# Minibinder mutations at the surface of a GNAT family N-acetyltransferase

The binder covered an exposed strand of a GNAT family N-acetyltransferase from Micrococcales, together with the helices and loops on either side. This surface mixed nonpolar patches with charged residues, many of them arginines. All structures described here were computed models, and all binding outcomes were predicted from them rather than measured.

Target sequence: MTGGATAAGRAAVTFETAVDGDLADRFWELYLEAFEPLRTRAAARHVLHREEFDEEMSDPRVLKLLAHDHDGTAVGLTTLATDLAAVPWVSPEFFAARYPEHAARGAVWYIGFTLAHPGRRASRTFMDMIDALVEHLAAHHVVCAYDVSRFNDDSLRFAENLRRHLERTQDVRVETVDQQTYYATTFH

Starting minibinder, 66 residues: GSEIRITHNPKDGHYILKIFIVDEEGNEDILPIAIIFDEKADALRIGREIGDEFLEPYEIIELEQN

The two are predicted to dock like this:
Amino acid sequence: MTGGATAAGRAAVTFETAVDGDLADRFWELYLEAFEPLRTRAAARHVLHREEFDEEMSDPRVLKLLAHDHDGTAVGLTTLATDLAAVPWVSPEFFAARYPEHAARGAVWYIGFTLAHPGRRASRTFMDMIDALVEHLAAHHVVCAYDVSRFNDDSLRFAENLRRHLERTQDVRVETVDQQTYYATTFH
Amino acid sequence: GSEIRITHNPKDGHYILKIFIVDEEGNEDILPIAIIFDEKADALRIGREIGDEFLEPYEIIELEQN
């Protein structure tokens, strides 16, 4: 028996209030490689600049879920805001009006991003992180918010697939709560 | 439909798995998820697991970064 989540080769997931130093630098480089090309792809998609990334890494209102491989190296990162005031592109008041009991006990949370660079022996890091995240969300009986930049039939199919997956082990409801359309007028 | 796009970067050898949702008009949304692999076989295997569990129907699309 190992002291971590290595009995079946499963990555250990820890919940941290801060990530700093060389580890934050390493995840920034992976973040940039993965997400920088997306800055010009959607009006609503917020791709963090370095300062914003650093602020999330140090903000205790944003939990960092870190997945570790068997040697203790952090190879995955998910951000989970446990206070919507830490999420500048959503309205906490909207969620408080819709989910007043959850809001009253600080149980309206938001999933930011997930990033992983597993080695061969930890290639299931993403799946292990999702399992740990779901267990944590369920244990706290939260409303967990997330968004896609465009609502459509394909987004609804994603939500239906997610609901089906979660219902295998959890009592959940997945619902659309809002959407937005961006317009522009050009004057020549 | 759901598309798992695996992009190979020849400069660092990374295979980056990202998930796109594409509507009937061709507009794209991306989930805020990226998984970086050093081996293509791992990217394809994990891509199929994600697709089968979360995204059916889906396609896996292999790309090369310029």

In the starting complex, the binder's fourth strand and the loop before it formed backbone hydrogen bonds with target Thr114 and Ala116. Its second and third strands reached the target regions around Glu33, Arg45 and Ser149, while its helix lay against target Phe126 and His165. Each trial was built on and compared with the best design up to that point, called the reference.

## The helix and the third and fourth strands

Trial 1 introduced D29Y+F54S, and binding was predicted to weaken. On the binder's third strand, Asp29 had formed a salt bridge with target Arg45 and hydrogen bonds with Ser149 and the Arg150 backbone. Tyrosine offered only packing, against target Val148, Arg150 and Phe151. In the binder's helix, serine lost the contacts of Phe54 with target Met127, Asn161 and His165. Either change could have contributed, and neither was kept.

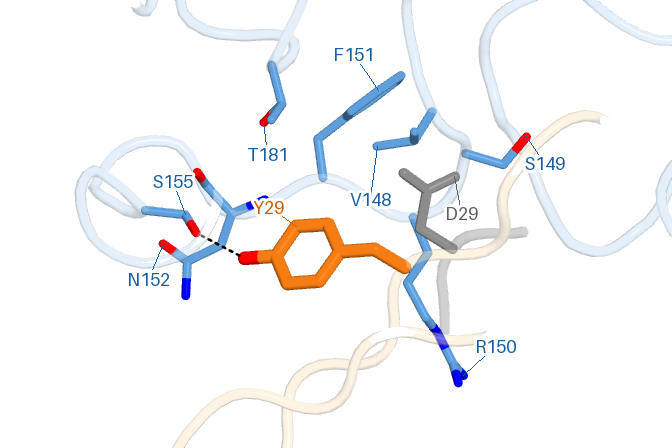
Binder mutation D29Y, with the old side chain in gray, the new one in orange and target residues, including Val148, Ser149, Arg150 and Phe151, in blue. In every panel, a dashed line is a polar contact in that particular model; the description keeps to bonds found in a majority of the models.

In trial 2, the binder bearing E39S+I50M was predicted to bind about as well as the reference. Serine at loop position 39 gave up a salt bridge with target Arg120, while methionine in the helix kept the contact with target Phe126 and also reached Met127. The effects may have been small or may have offset each other. The reference was unchanged.

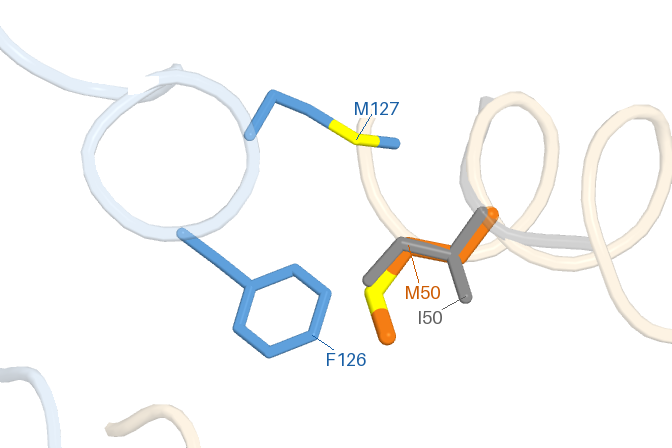
Binder mutation I50M beside target Phe126 and Met127.

In trial 3, the modelled interaction of the F54V variant lost strength against the reference. Valine made no lasting target contact, losing both the packing on target Met127 and His165 and the backbone hydrogen bond to Asn161. This single mutation suggested that nonpolar character alone was insufficient here, and that the reach of the phenyl ring mattered. Binder Phe54 was retained.

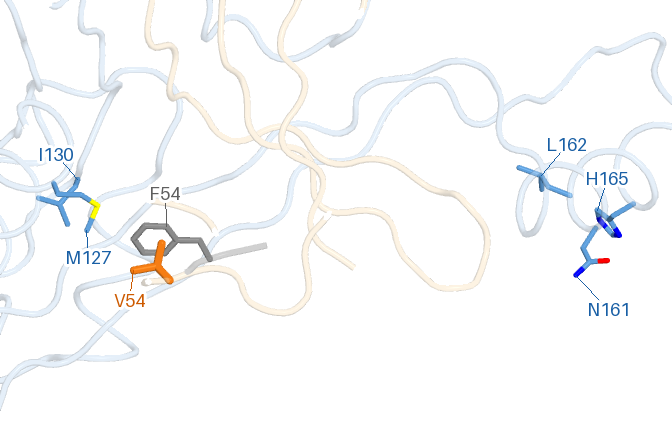
Binder mutation F54V with target Met127, Asn161, Leu162 and His165.

With I36V introduced in trial 4, predicted binding stayed about the same. The shorter side chain on the fourth strand no longer reached target Leu30, but packing on His117 and the backbone hydrogen bond with Ala116 persisted. Both residues are β-branched and suit a strand, which may explain the tolerance. The mutation was not adopted.

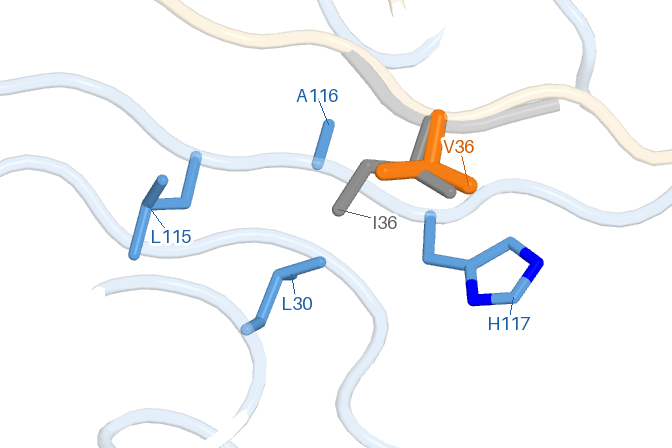
Binder mutation I36V near target Leu30, Ala116 and His117.

In trial 5, the binder bearing I30Y was predicted to hold the target better than the reference. Isoleucine at this third-strand position had touched target Leu38 and made a backbone hydrogen bond to target Arg45. Tyrosine preserved these contacts and added packing against target Arg41 and Arg45. An aromatic ring offers a broad face to long arginine side chains, a plausible source of the gain. This variant became the reference.

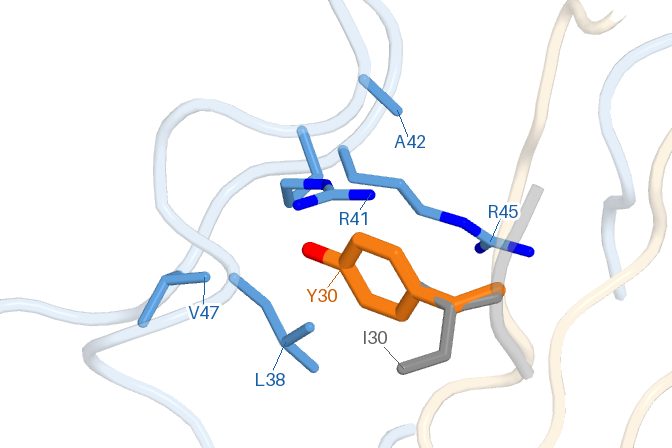
Binder mutation I30Y among target Leu38, Arg41, Ala42 and Arg45.

## The helix and the second strand

In trial 6, the computed interaction of the E53D variant kept roughly the strength of the reference. In the binder's helix, the shorter aspartate still rested against target His165 but lost the hydrogen bond to it and the salt bridge with Arg168. These polar links apparently added little, perhaps because water competed for them. The reference kept Glu53.

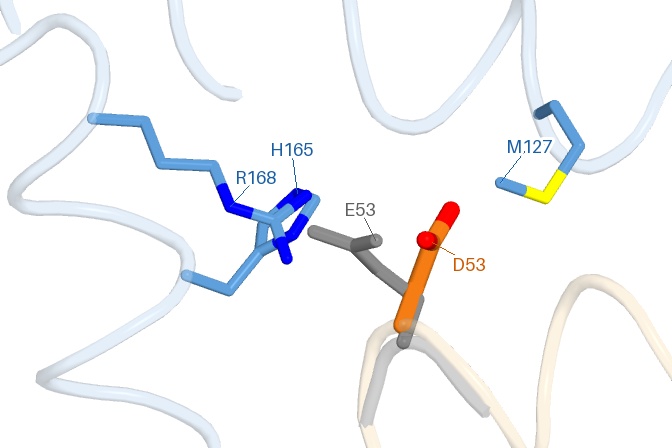
Binder mutation E53D with target Met127, His165 and Arg168.

When trial 7 introduced I21F, binding was expected to remain about the same. On the second strand, isoleucine had contacted target Val148 and Phe158, whereas phenylalanine contacted only Phe158. The larger ring found no additional partner in this model, and the variant was set aside.

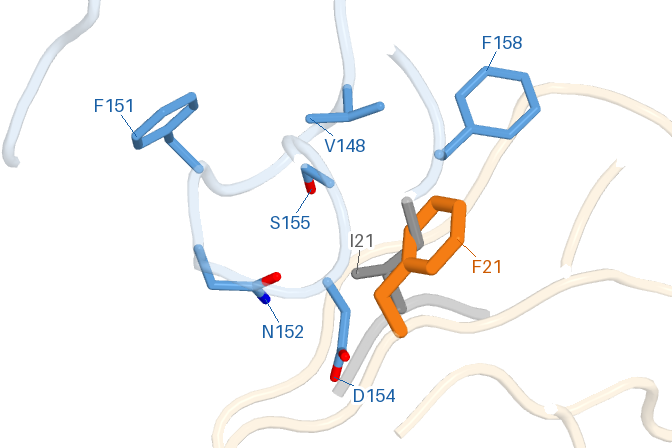
Binder mutation I21F near target Val148, Asp154 and Phe158.

In trial 8, the binder bearing I50L matched the reference in predicted binding and did not replace it. Leucine maintained the helix's contact with target Phe126 and added Met127, as methionine had in trial 2. Reaching Met127 from this position thus brought no evident benefit.

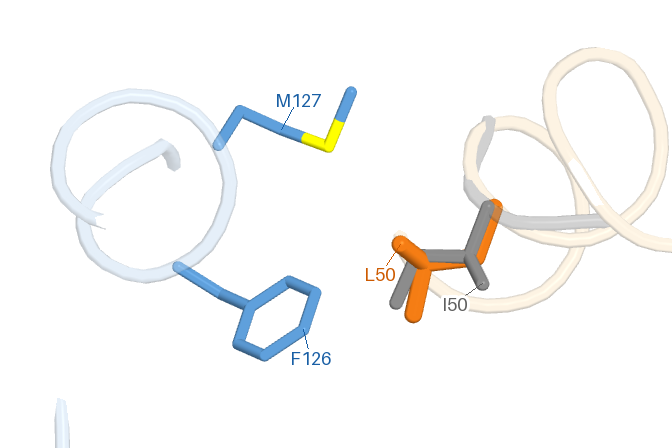
Binder mutation I50L beside target Phe126 and Met127.

## The fourth strand and the loops

In trial 9, the modelled interaction of the F37I variant was about as strong as that of the reference. Binder Phe37, at the end of the fourth strand, had lain against target Pro118, while isoleucine only grazed His117. The ring's contact therefore appeared dispensable. The reference stayed as it was.

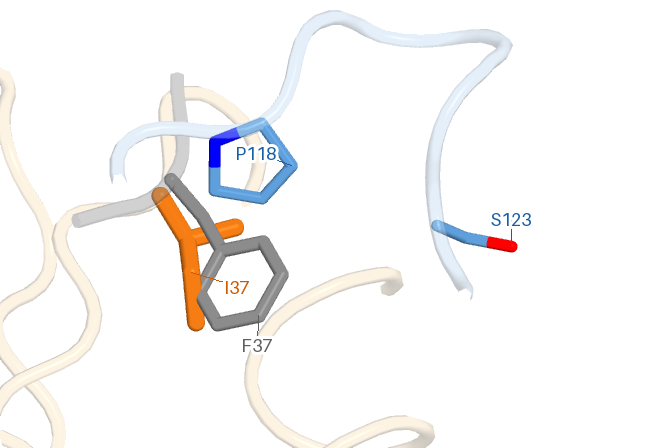
Binder mutation F37I with target Pro118 and Ser123.

Introducing I35K in trial 10 was predicted to weaken binding greatly. Binder Ile35, on the same strand, had nestled against target Pro118 and Phe126, and lysine retained only Phe126. The binder's helix also lost contacts with target Ser123 and Arg124, including the salt bridge from binder Glu49. Placing a charge in this nonpolar site probably carried a desolvation cost and disturbed the neighbouring helix. The mutation was rejected.

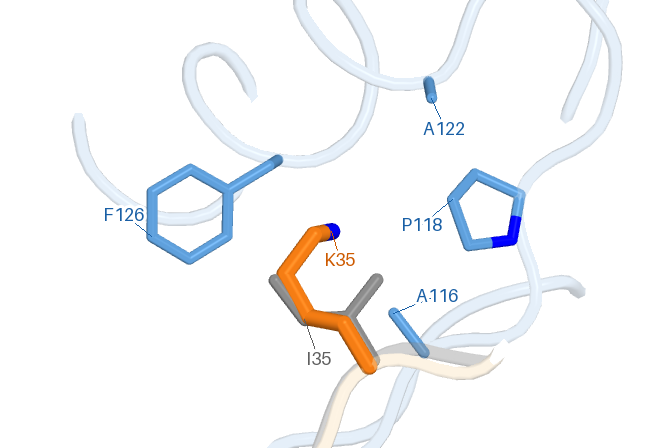
Binder mutation I35K among target Ala116, Pro118, Ala122 and Phe126.

In trial 11, the binder bearing G1Q+P32Y was expected to bind about as well as the reference. Its first residue kept a backbone hydrogen bond to target Asp154. At loop position 32, tyrosine preserved the packing on target Phe113 and the backbone pairing with Thr114, exchanging contact with Gly112 for a hydrogen bond to the His46 backbone. The surviving backbone bonds may explain the tolerance. Neither mutation was kept.

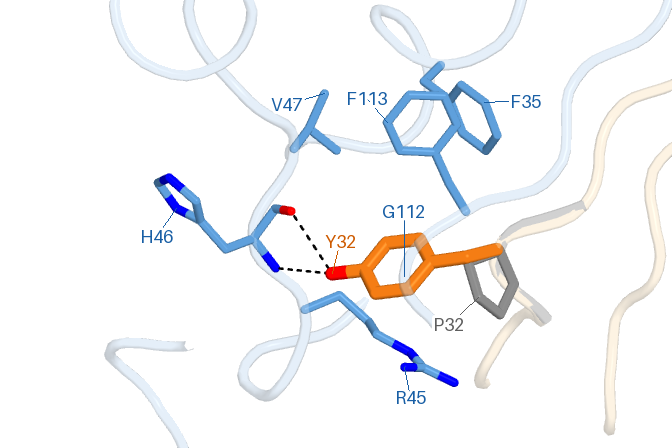
Binder mutation P32Y near target His46, Gly112 and Phe113.

In trial 12, the E24V variant retained the predicted interaction strength of the reference. Neither glutamate nor valine at this binder loop position made a persistent target contact, consistent with the neutral result. The mutation was not carried forward.

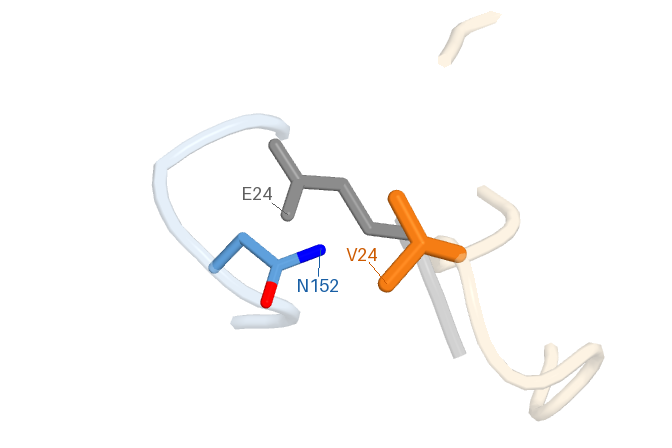
Binder mutation E24V with target Asn152.

## The second strand and its preceding loop

Trial 13 introduced K18H, and binding was predicted to improve. Like lysine, histidine on the second strand hydrogen-bonded to the backbone of target Ala34 and touched Leu38, so its own contacts did not explain the gain. Elsewhere, binder Ala34 and Ile36 gained packing on target Ala34, while binder Asn9 lost its hydrogen bond to target Glu33. K18H joined I30Y in the reference.

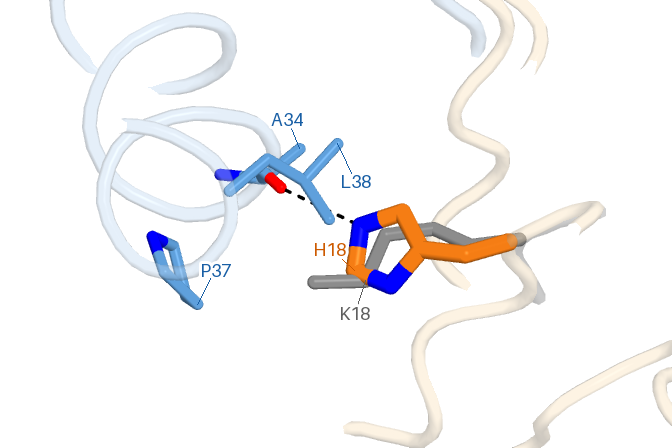
Binder mutation K18H beside target Ala34, Pro37 and Leu38.

In trial 14, the binder bearing D12T+I21F was predicted to bind more tightly than the reference. Binder Asp12 had placed a negative charge near target Glu33, whereas threonine in this loop hydrogen-bonded to that glutamate and packed against it. At position 21, phenylalanine kept contact with target Val148 and traded Asp154 for Phe158. Relief of charge repulsion was a plausible explanation, since I21F had been neutral on an earlier reference, but D12T was never tested alone. Both mutations were carried forward.

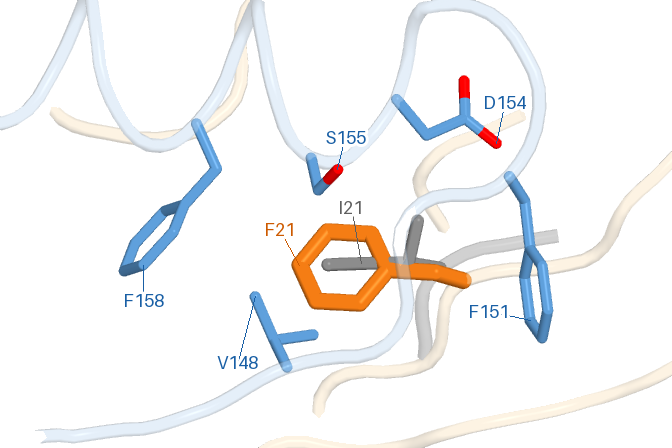
Binder mutation I21F with target Val148, Phe151, Asp154 and Phe158.

## The third strand and surrounding sites

In trial 15, the modelled interaction of the D29Y+F54I variant was far weaker than that of the reference. Tyrosine again removed the salt bridge with target Arg45 and the hydrogen bonds with Ser149. Binder Phe54 had packed against target Met127, Phe158, Leu162 and His165, but isoleucine merely brushed Phe126 and Met127. The result agreed with trial 3 on the value of Phe54, although the share owed to D29Y remained unknown. The pair was rejected.

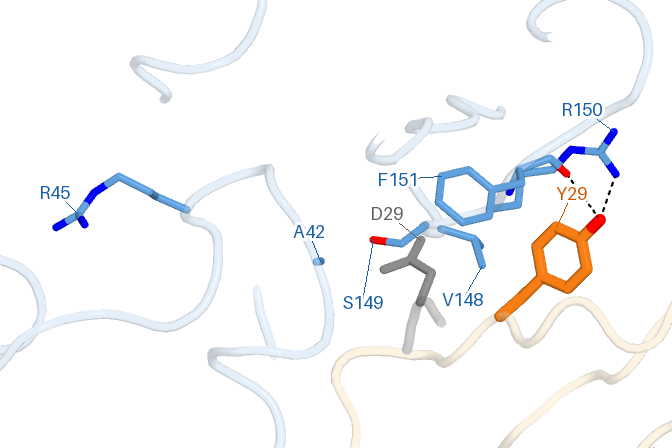
Binder mutation D29Y near target Arg45, Val148, Ser149 and Arg150.

With V22G+Y30S introduced in trial 16, predicted binding weakened. Serine kept the backbone hydrogen bond to target Arg45 but lost the ring's packing on target Leu38, Arg41, Ala42 and Arg45. Binder position 22 had only marginal target contact before and after, though glycine could have destabilized the second strand. The two effects were not separated, and the reference stood.

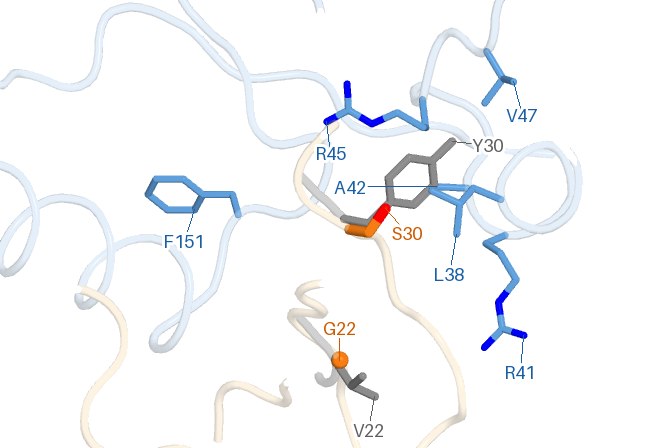
Binder mutations Y30S and V22G with target Leu38, Arg41, Arg45 and Phe151.

In trial 17, the binder bearing Y30F+Q65L was predicted to hold the target about as well as the reference. Phenylalanine reproduced the tyrosine's contacts, suggesting that the ring mattered more than the hydroxyl. Near the binder's C terminus, leucine turned a glancing contact with target Pro37 into packing, without evident benefit. Neither mutation was adopted.

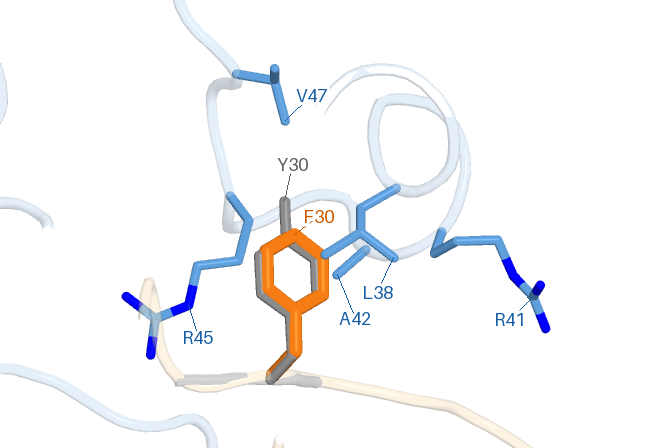
Binder mutation Y30F among target Leu38, Arg41, Ala42 and Arg45.

## The interface as a whole

The best design was the trial 14 variant, carrying D12T+K18H+I21F+I30Y. It was predicted to bind far better than the starting design, and its interface was modelled with confidence.

Final sequence: GSEIRITHNPKTGHYILHIFFVDEEGNEDYLPIAIIFDEKADALRIGREIGDEFLEPYEIIELEQN

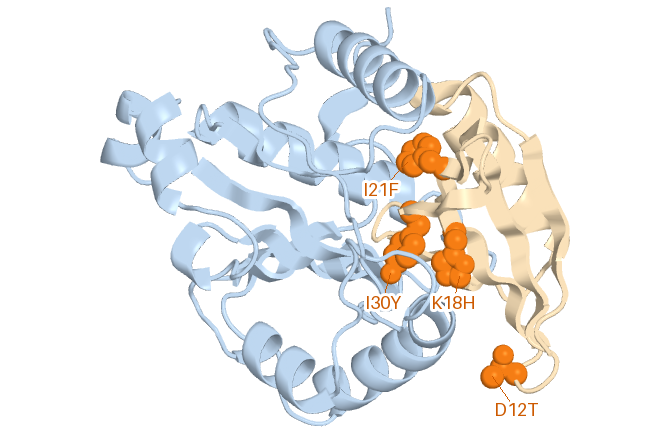
The final complex, with the target in pale blue, the binder in pale orange and side chains that differ from the start as orange spheres.

The predictions favored a binder that paired its backbone with target Thr114 and Ala116 and surrounded that pairing with well-fitted side chains. These included a nonpolar Ile35 against target Pro118 and Phe126, an aromatic residue at position 30 against target Leu38, Arg41 and Arg45, and Phe54 between target Met127 and His165. Histidine was preferred to lysine at binder position 18. A neutral Thr12 beside target Glu33 was favored in combination with binder Phe21. Keeping binder Asp29 for target Arg45 and Ser149 appeared prudent, although it was only ever replaced together with Phe54.

The predictions disfavored lysine at binder position 35, smaller side chains at 54, and serine at 30 combined with glycine at 22. They were largely indifferent to the substitutions tried at binder positions 1, 24, 32, 36, 37, 39, 50, 53 and 65.